# Fitting an antibody to a TFIIB-type domain

A lysine ringed by light-chain loops stands out where this antibody Fv meets its target, a TFIIB-type domain-containing protein from Terriglobia.

Target sequence: MKTRKLEIACPQCGSKEVFYSCTPGCCFNHVCSDCGTTFEPATTATGRTAQGIIPPDPLPDATDPTAECARCTSTEVYMTPDGACVCAKCGSLLTLELTEIAPG

Starting antibody: VH: QVQLVQSGAEVKKPGASVKVSCKASGYTFISPYTNWMRQAPGQGLEWMGWINTNRGTTKYADKFQGRVTFTLDTSISTAYMELSRLRSDDTAVYYCARKNRRIDALAYWGQGTLVTVSS VL: DVVMTQSPLSLPVTLGQPASISCRSSQSVVSLMGKSYLHWYLQKPGQSPQLLIYKASNRASGVPDRFSGSGSGTDFTLKISRVEAEDVGVYYCMQDMEYPYTFGQGTKLEIK

Here is the predicted structure of the unmutated complex.
């Protein structure tokens, strides 16, 4: 199954101009470049698995959206053609949840 | 540059608790999971579990379930490991470590904290 | 638990000669994408473990090219093409495919 990099919409404004931010004192969150909202994507395992996962080409860059698999903590989490999330390490099918993070 | 700095060595008596800190700075490509390992004198490394520094969720290795607690103070970028009801065989160097999220491997290790448990 | 078995446990080597360390896992550490979640670490005397090789065969940043890793499924090998004095320490293989994460017993490399 071919996959694509995560696509995350800002929970405040709906923009897809979302970047992973990893700076001292404020890490593990995403920033919407249109409205400035910061938030953390989190995954929850559905209990189902998939096979034959083909990672995106090209692979995600350092500022592309990222999440960690709730089951195995791998960062190899991608989108399926039908918009689900999947871990390429353990095969877990995942749901994505967003939590707004107050500015530090 | 990613750096993990741990608290200093501790000497404890059996039955006491110890709390080891792990402060992170420099976060380029760092994974949010702080893993804890220990290494008894002359022994190999043993994984104790992890804490997710964003969500505060934890996973404990079965061997340590019920004796170890991981906590956070996110305002100072610090994770803690507390081990209770100490025994002499808990004497070890305790390490925190975090993955580089691009390679998905534990690349960043603290300097280690020696905990000595003796009567 | 996945048991990681290293051999040899003690490895005296003459400077400039090759060295080889074996690691065997009690079950496959291969992901659905065909990557082996088997890593190699060097712990120099008095230091923390440092990552040498990740996912069986990839050198970590700053690791000299005299280090190489190979293997598949359950059988893995770390090779040093020419041992230098700075290579002294204990080498560990480690798997993080399955919980709990587990390490081999270590191989102590010494200059003889």
């Amino acid at each position: 199954m071919k996959t694509r990099k995560l696509e995350i919409a800002c929970p405040q404004c709906g923009s897809k101009e979302v970047f992973y931010s990893c700076t001292p004192g404020c890490c593990f969150n995403h920033v919407c470049s249109d409205c400035g909202t910061t938030f953390e994507p989190a995954t929850t395992a559905t209990g189902r698995t998939a096979q034959g996962i083909i990672p995106p080409d090209p692979l995600p860059d350092a500022t592309d959206p990222t999440a960690e698999c709730a089951r195995c903590t791998s960062t190899e989490v991608y989108m399926t053609p039908d918009g689900a999330c999947v871990c390429a390490k353990c095969g877990s099918l995942l749901t994505l949840e967003l939590t707004e993070i107050a500015p530090g | 540059q990613v750096q993990l700095v741990q608290s200093g060595a501790e000497v404890k008596k059996p039955g006491a608790s110890v709390k080891v800190s792990c402060k992170a700075s420099g976060y380029t490509f760092i994974s949010p999971y702080t893993n804890w390992m220990r290494q008894a004198p002359g022994q190999g490394l043993e994984w104790m579990g992890w804490i997710n520094t964003n969500r505060g969720t934890t996973k404990y290795a079965d061997k340590f379930q019920g004796r170890v607690t991981f906590t956070l103070d996110t305002s100072i970028s610090t994770a803690y490991m507390e081990l209770s009801r100490l025994r002499s065989d808990d004497t070890a160097v305790y390490y925190c470590a975090r993955k580089n999220r691009r390679i998905d491997a534990l690349a960043y290790w603290g300097q280690g904290t020696l905990v000595t448990v003796s009567s | 638990d996945v048991v990681m078995t290293q051999s040899p446990l003690s490895l005296p080597v003459t400077l400039g000669q090759p060295a080889s360390i074996s690691c065997r896992s009690s079950q496959s550490v291969v992901s659905l994408m065909g990557k082996s979640y088997l890593h190699w670490y060097l712990q120099k005397p008095g230091q923390s473990p440092q990552l040498l090789i990740y996912k069986a065969s990839n050198r970590a940043s700053g690791v000299p090219d005299r280090f190489s890793g190979s293997g598949s499924g359950t059988d893995f090998t770390l090779k040093i093409s020419r041992v230098e004095a700075e290579d002294v320490g204990v080498y560990y293989c480690m798997q993080d495919m399955e919980y709990p994460y587990t390490f081999g017993q270590g191989t102590k490399l010494e200059i003889k």

That lysine is target K89, with residues numbered sequentially along each chain. The structures here are computed, so read every effect on binding as a prediction. Each mutant is built from and compared with the reference, the best design so far.

## The surface from target E68 to C90

Problem: Heavy-chain D104 hydrogen-bonds to target S74 near E76, while light-chain L32 touches target C90 and pairs backbones with K89. What happens with D104->K and L32->I?

Solution: Affinity is expected to fall sharply. No reliable binding pose emerges, so neither replacement can be singled out.

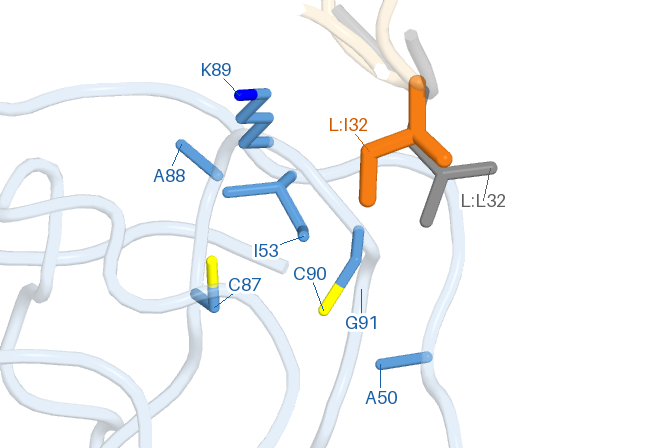
Light-chain L32->I, with the old side chain gray, the new one orange, and target residues including K89 and C90 blue. Dashes in these pictures mark polar contacts in a single prediction; a bond that most other predictions lack is treated as absent in the text.

Problem: Heavy-chain I30 grazes target Y20 and F28, heavy-chain W50 rests on target T73, and light-chain M97 meets target K89. How do I30->Y, W50->S and M97->E fare?

Solution: The mutant is predicted to be deleterious. Its placement is uncertain, though losing the broad tryptophan ring may contribute.

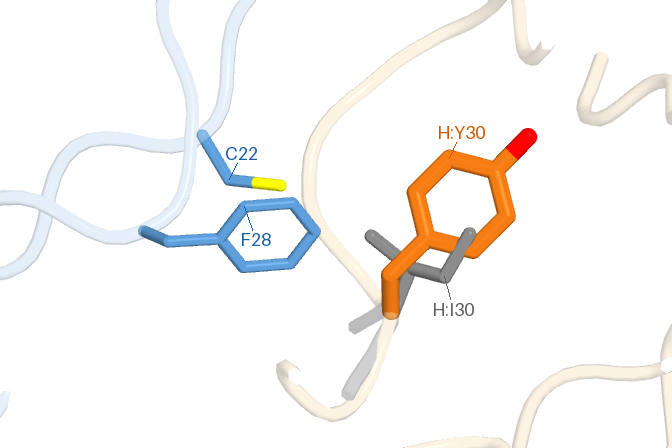
Heavy-chain I30->Y, overlaid on the reference pose near target C22 and F28.

Problem: Light-chain Y37 hydrogen-bonds to target E76 and lies against K89. What does Y37->W do?

Solution: It is expected to enhance affinity and becomes the reference. Tryptophan contacts both target residues, and its larger ring may repay the lost hydrogen bond. Elsewhere some packing shifts, and heavy-chain K99 and D104 gain hydrogen bonds to target T73 and T75, respectively.

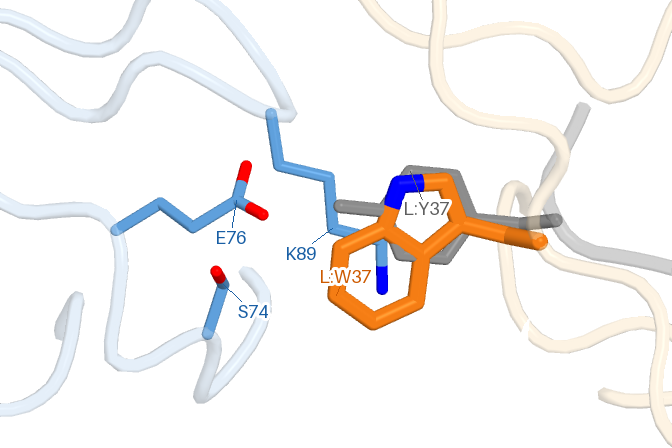
Light-chain Y37->W beside target S74, E76 and K89.

Problem: Light-chain S31 also touches target K89. What follows from S31->D?

Solution: This replacement is expected to reduce affinity. Aspartate keeps the lysine contact but sits near target E76, which probably repels it. The heavy chain also loses packing against target C27 and S74.

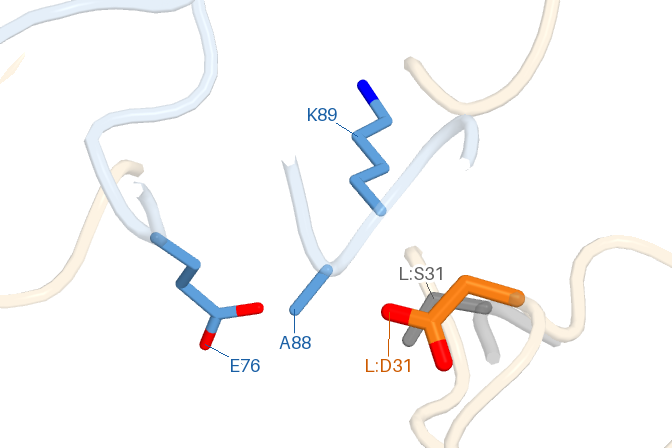
Light-chain S31->D near target E76 and K89.

Problem: Heavy-chain Y33 lies against target E68 and T73. How does Y33->E fare?

Solution: It is predicted to be strongly deleterious, with no dependable pose. Glutamate plausibly sacrifices ring packing while bringing a negative charge toward target E68.

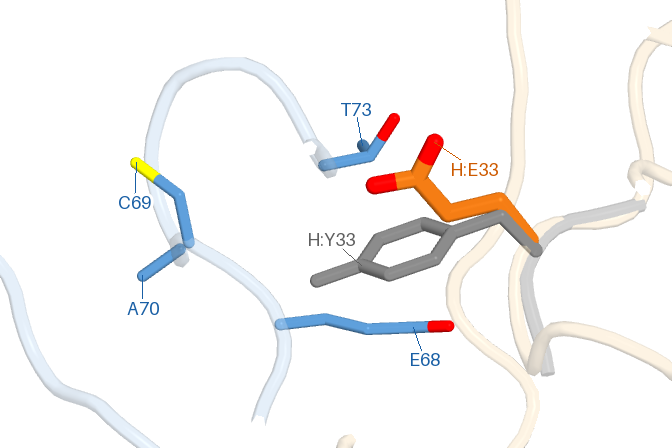
Heavy-chain Y33->E, overlaid on the reference pose by target E68 and T73.

Problem: Light-chain M33 contacts target P55 and A88. What if M33->V joins light-chain S31->D, beside target K89, and heavy-chain Y33->F, against target E68 and T73?

Solution: The combination is predicted to be beneficial, and all three replacements carry forward. Valine adds contact with target I53, phenylalanine preserves the ring packing, and aspartate again sits near target E76. Since S31->D was unfavorable alone, the others may be outweighing it.

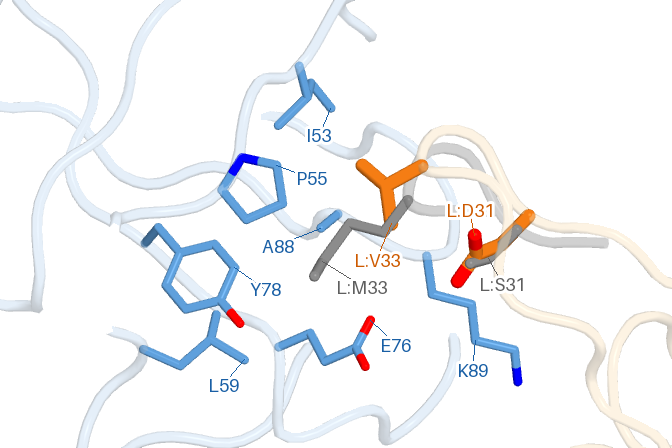
Light-chain M33->V and S31->D near target I53, P55, E76 and K89.

## The flanks around target Y20 and P55

Problem: Heavy-chain R101 hydrogen-bonds to target Y20, T66 and T75 and forms a salt bridge with E68. What if R101->P accompanies light-chain D31->S, beside target K89, and light-chain V33->F, against target I53, P55 and A88?

Solution: Together they are expected to reduce affinity greatly. No trustworthy pose results, but lost arginine contacts or crowding by phenylalanine could be responsible.

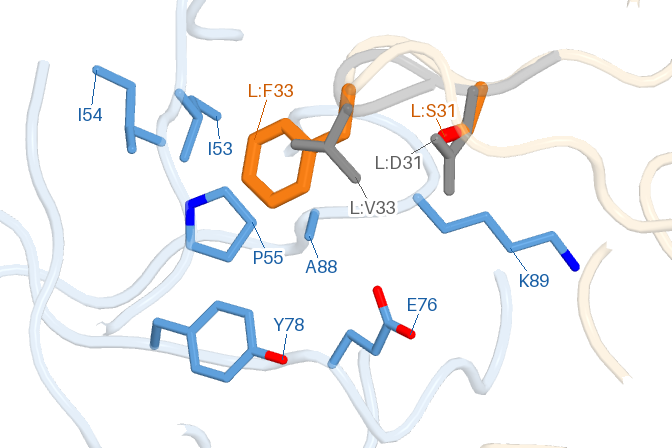
Light-chain V33->F and D31->S near target I53, P55 and K89.

Problem: Heavy-chain S31 has no steady target contact, whereas light-chain K35 forms a salt bridge with target E76. What comes of S31->V with K35->R?

Solution: A large loss of affinity is predicted, even though the charge is preserved. Without a settled pose, the contacts offer no explanation.

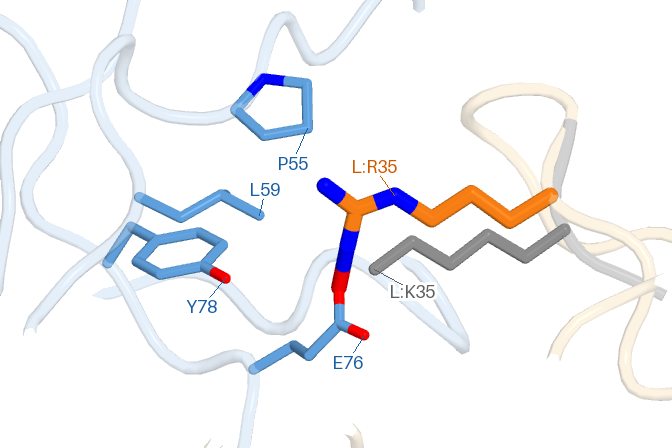
Light-chain K35->R near target E76 and Y78.

Problem: Heavy-chain Y27 touches target C27, and heavy-chain F33 touches target E68 and T73. Heavy-chain R55 engages target A42, T43 and E97. How do Y27->T, F33->K and R55->N fare?

Solution: This mutant is predicted to be strongly deleterious. Threonine meets target P24 and lysine forms a salt bridge with target E68, but heavy-chain R101 loses its own bridge there, and asparagine finds no steady partner. The new contacts apparently cannot repay the losses.

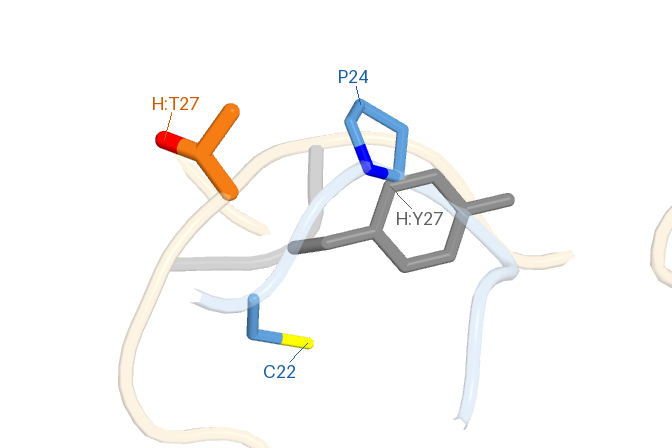
Heavy-chain Y27->T near target C22 and P24, with the reference overlaid on the new pose.

Problem: Heavy-chain I30 brushes target F28, light-chain V33 sits on the target's I53 patch, and light-chain W37 lies along target K89. What about I30->T, V33->R and W37->Y?

Solution: These replacements are expected to reduce affinity severely, and the pose is unresolved. Putting a charge on a nonpolar patch and undoing the tryptophan replacement are both plausible costs.

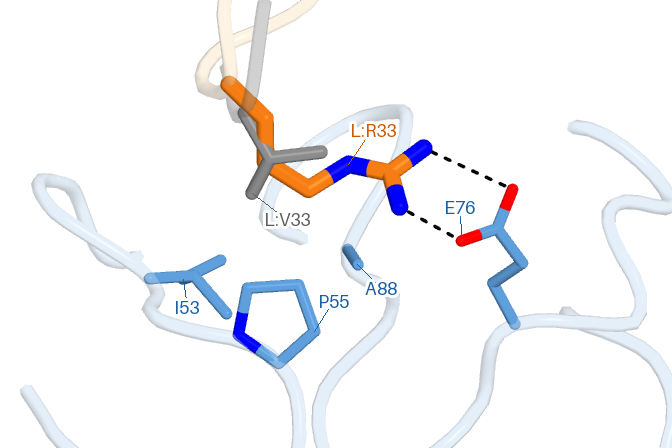
Light-chain V33->R near target I53, P55 and A88.

Problem: Heavy-chain R101 reaches target Y20, T66, E68 and T75, while light-chain V33 meets target I53, P55 and A88. What do R101->W and V33->F do?

Solution: The pair is predicted to be highly deleterious, with no convincing placement. Either ring may be too bulky. Both mutants carrying V33->F fare badly, but neither isolates it.

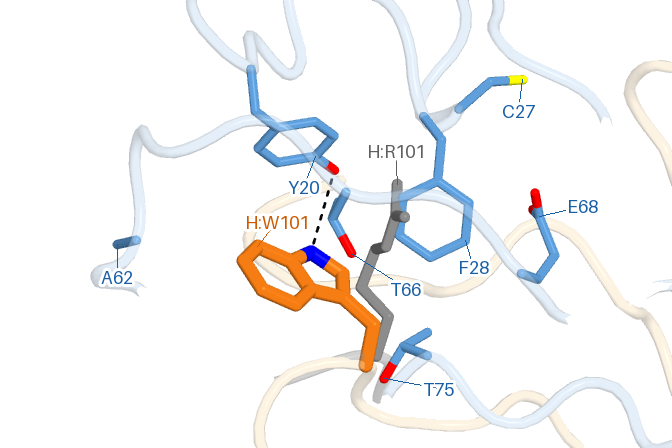
Heavy-chain R101->W among target Y20, T66, E68 and T75.

## The heavy-chain loops around target E68

Problem: Heavy-chain P32 rests against target E68, the salt-bridge partner of heavy-chain R101. What happens with P32->S and R101->I?

Solution: This pair is expected to enhance affinity and enters the reference. The new serine hydrogen-bonds to target E68 through backbone and side chain, and heavy-chain S31 joins in. Isoleucine packs against target Y20 and T75, keeping the backbone hydrogen bond to T75. Serine offers a backbone NH that proline lacks, which may help offset the lost salt bridge, though the credit cannot be divided.

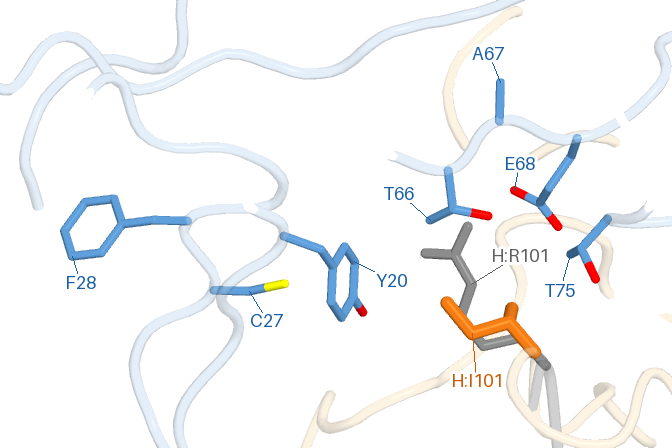
Heavy-chain R101->I near target Y20, E68 and T75.

Problem: Heavy-chain I101 now contacts target Y20 and T75. What does I101->P do alone?

Solution: Proline is predicted to be deleterious. The backbone hydrogen bond survives, but packing against both residues disappears, probably outweighing contacts gained elsewhere.

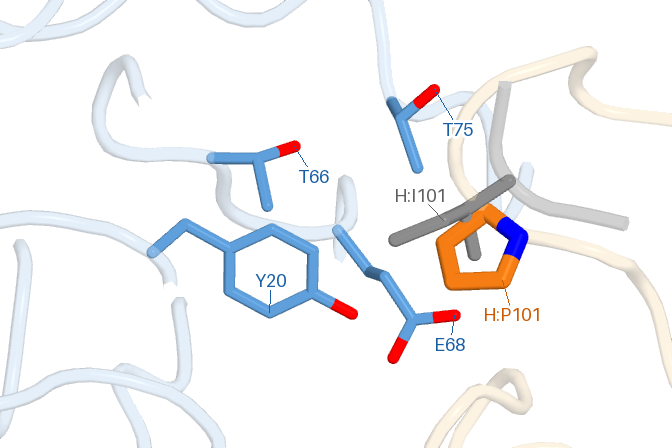
Heavy-chain I101->P near target Y20 and T75.

Problem: Heavy-chain Y27 leans on target C27. How does Y27->Q compare?

Solution: It is predicted to be neutral, and the reference keeps tyrosine. Glutamine makes the same contact, suggesting that the ring is dispensable, although heavy-chain R102 loses a hydrogen bond to target D61.

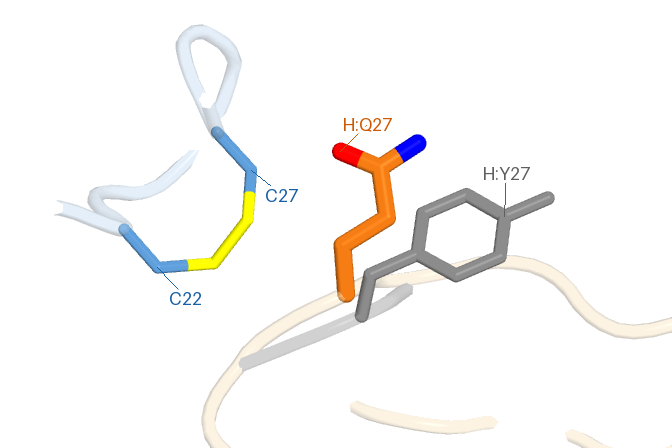
Heavy-chain Y27->Q beside target C22 and C27.

Problem: Heavy-chain S32 hydrogen-bonds to target E68, heavy-chain F33 touches target E68 and T73, and light-chain D31 meets target K89. What follows from S32->P, F33->Y and D31->S?

Solution: Restoring these starting residues is expected to reduce affinity markedly. All three still touch the target, but proline cannot donate the hydrogen bonds to E68, and heavy-chain R55 loses contacts with target A42, T44 and E97. Both losses may matter.

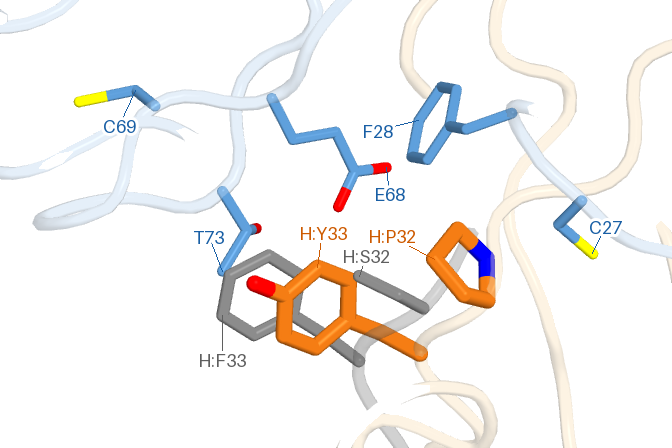
Heavy-chain F33->Y and S32->P near target F28, E68 and T73.

Problem: Heavy-chain S31 hydrogen-bonds to target E68, and the backbone of light-chain D96 bonds to target K89. What results from S31->E with D96->S?

Solution: The mutant is predicted to be strongly deleterious. Glutamate trades a hydrogen bond for likely repulsion by target E68. Serine keeps the backbone bond, though removing a negative charge near target K89 could also hurt.

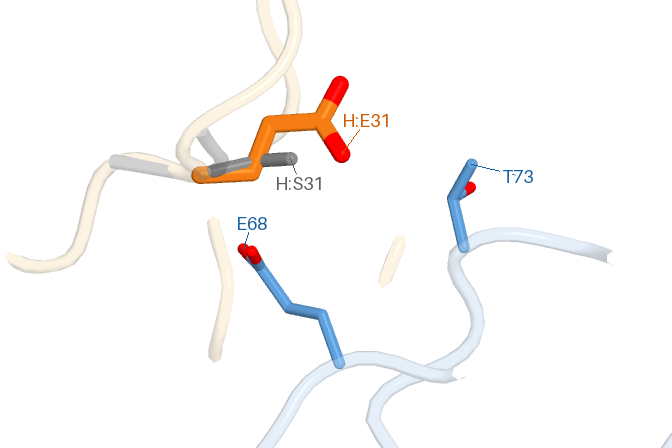
Heavy-chain S31->E near target E68 and T73.

Problem: Heavy-chain F33 contacts target E68 and T73, heavy-chain R55 engages target A42, T43, T44 and E97, and heavy-chain R102 meets target D61 and A62. How do F33->E, R55->M and R102->W fare?

Solution: They are expected to reduce affinity substantially. Glutamate hydrogen-bonds to target T73, methionine shifts to target C69 and A70, and tryptophan covers target P60 through A62. These contacts seem a poor exchange for the arginines' polar interactions and the hydrogen bonds lost by heavy-chain S31 and K99.

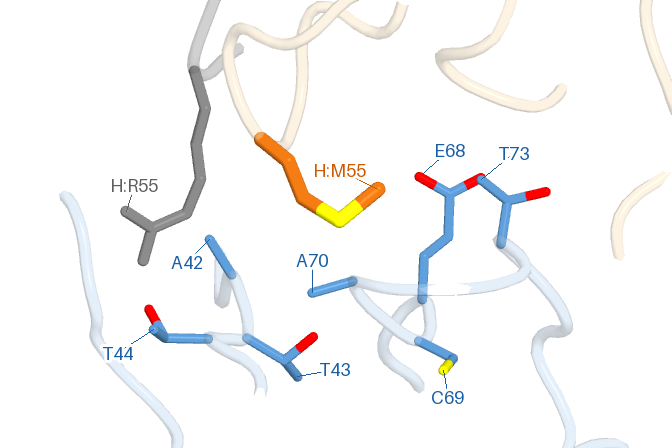
Heavy-chain R55->M near target A42, T44, C69 and A70.

## The whole interface

The best design carries heavy-chain P32->S, Y33->F and R101->I with light-chain S31->D, M33->V and Y37->W. Together they are expected to enhance affinity greatly over the start, and the interface is modeled with confidence.

Final antibody: VH: QVQLVQSGAEVKKPGASVKVSCKASGYTFISSFTNWMRQAPGQGLEWMGWINTNRGTTKYADKFQGRVTFTLDTSISTAYMELSRLRSDDTAVYYCARKNIRIDALAYWGQGTLVTVSS VL: DVVMTQSPLSLPVTLGQPASISCRSSQSVVDLVGKSWLHWYLQKPGQSPQLLIYKASNRASGVPDRFSGSGSGTDFTLKISRVEAEDVGVYYCMQDMEYPYTFGQGTKLEIK

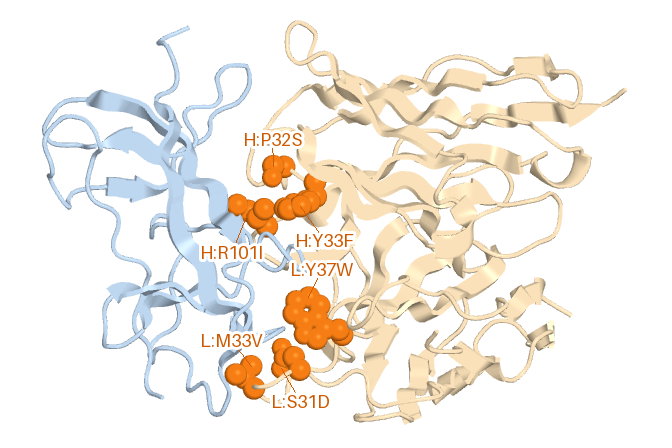
The final complex, with the target pale blue, the antibody pale orange and the changed side chains as orange spheres.

Around target E68, the predictions favor small hydrogen-bond donors at heavy-chain 31 and 32 and an aromatic ring at 33. Alongside these, they favor isoleucine at heavy-chain 101 against target Y20 and T75. Heavy-chain W50, R55 and D104 appear worth keeping, though none is replaced alone, while heavy-chain 27 tolerates glutamine.

On the light chain, the predictions favor tryptophan at 37 against target K89, a compact nonpolar residue at 33, and the retained lysines at 35 and 55 beside target E76. They disfavor proline at heavy-chain 101 and combinations with phenylalanine or arginine at light-chain 33. They also caution against new acidic side chains near target E68 or E76: light-chain D31 remains in the best design, but is predicted to be deleterious when introduced alone.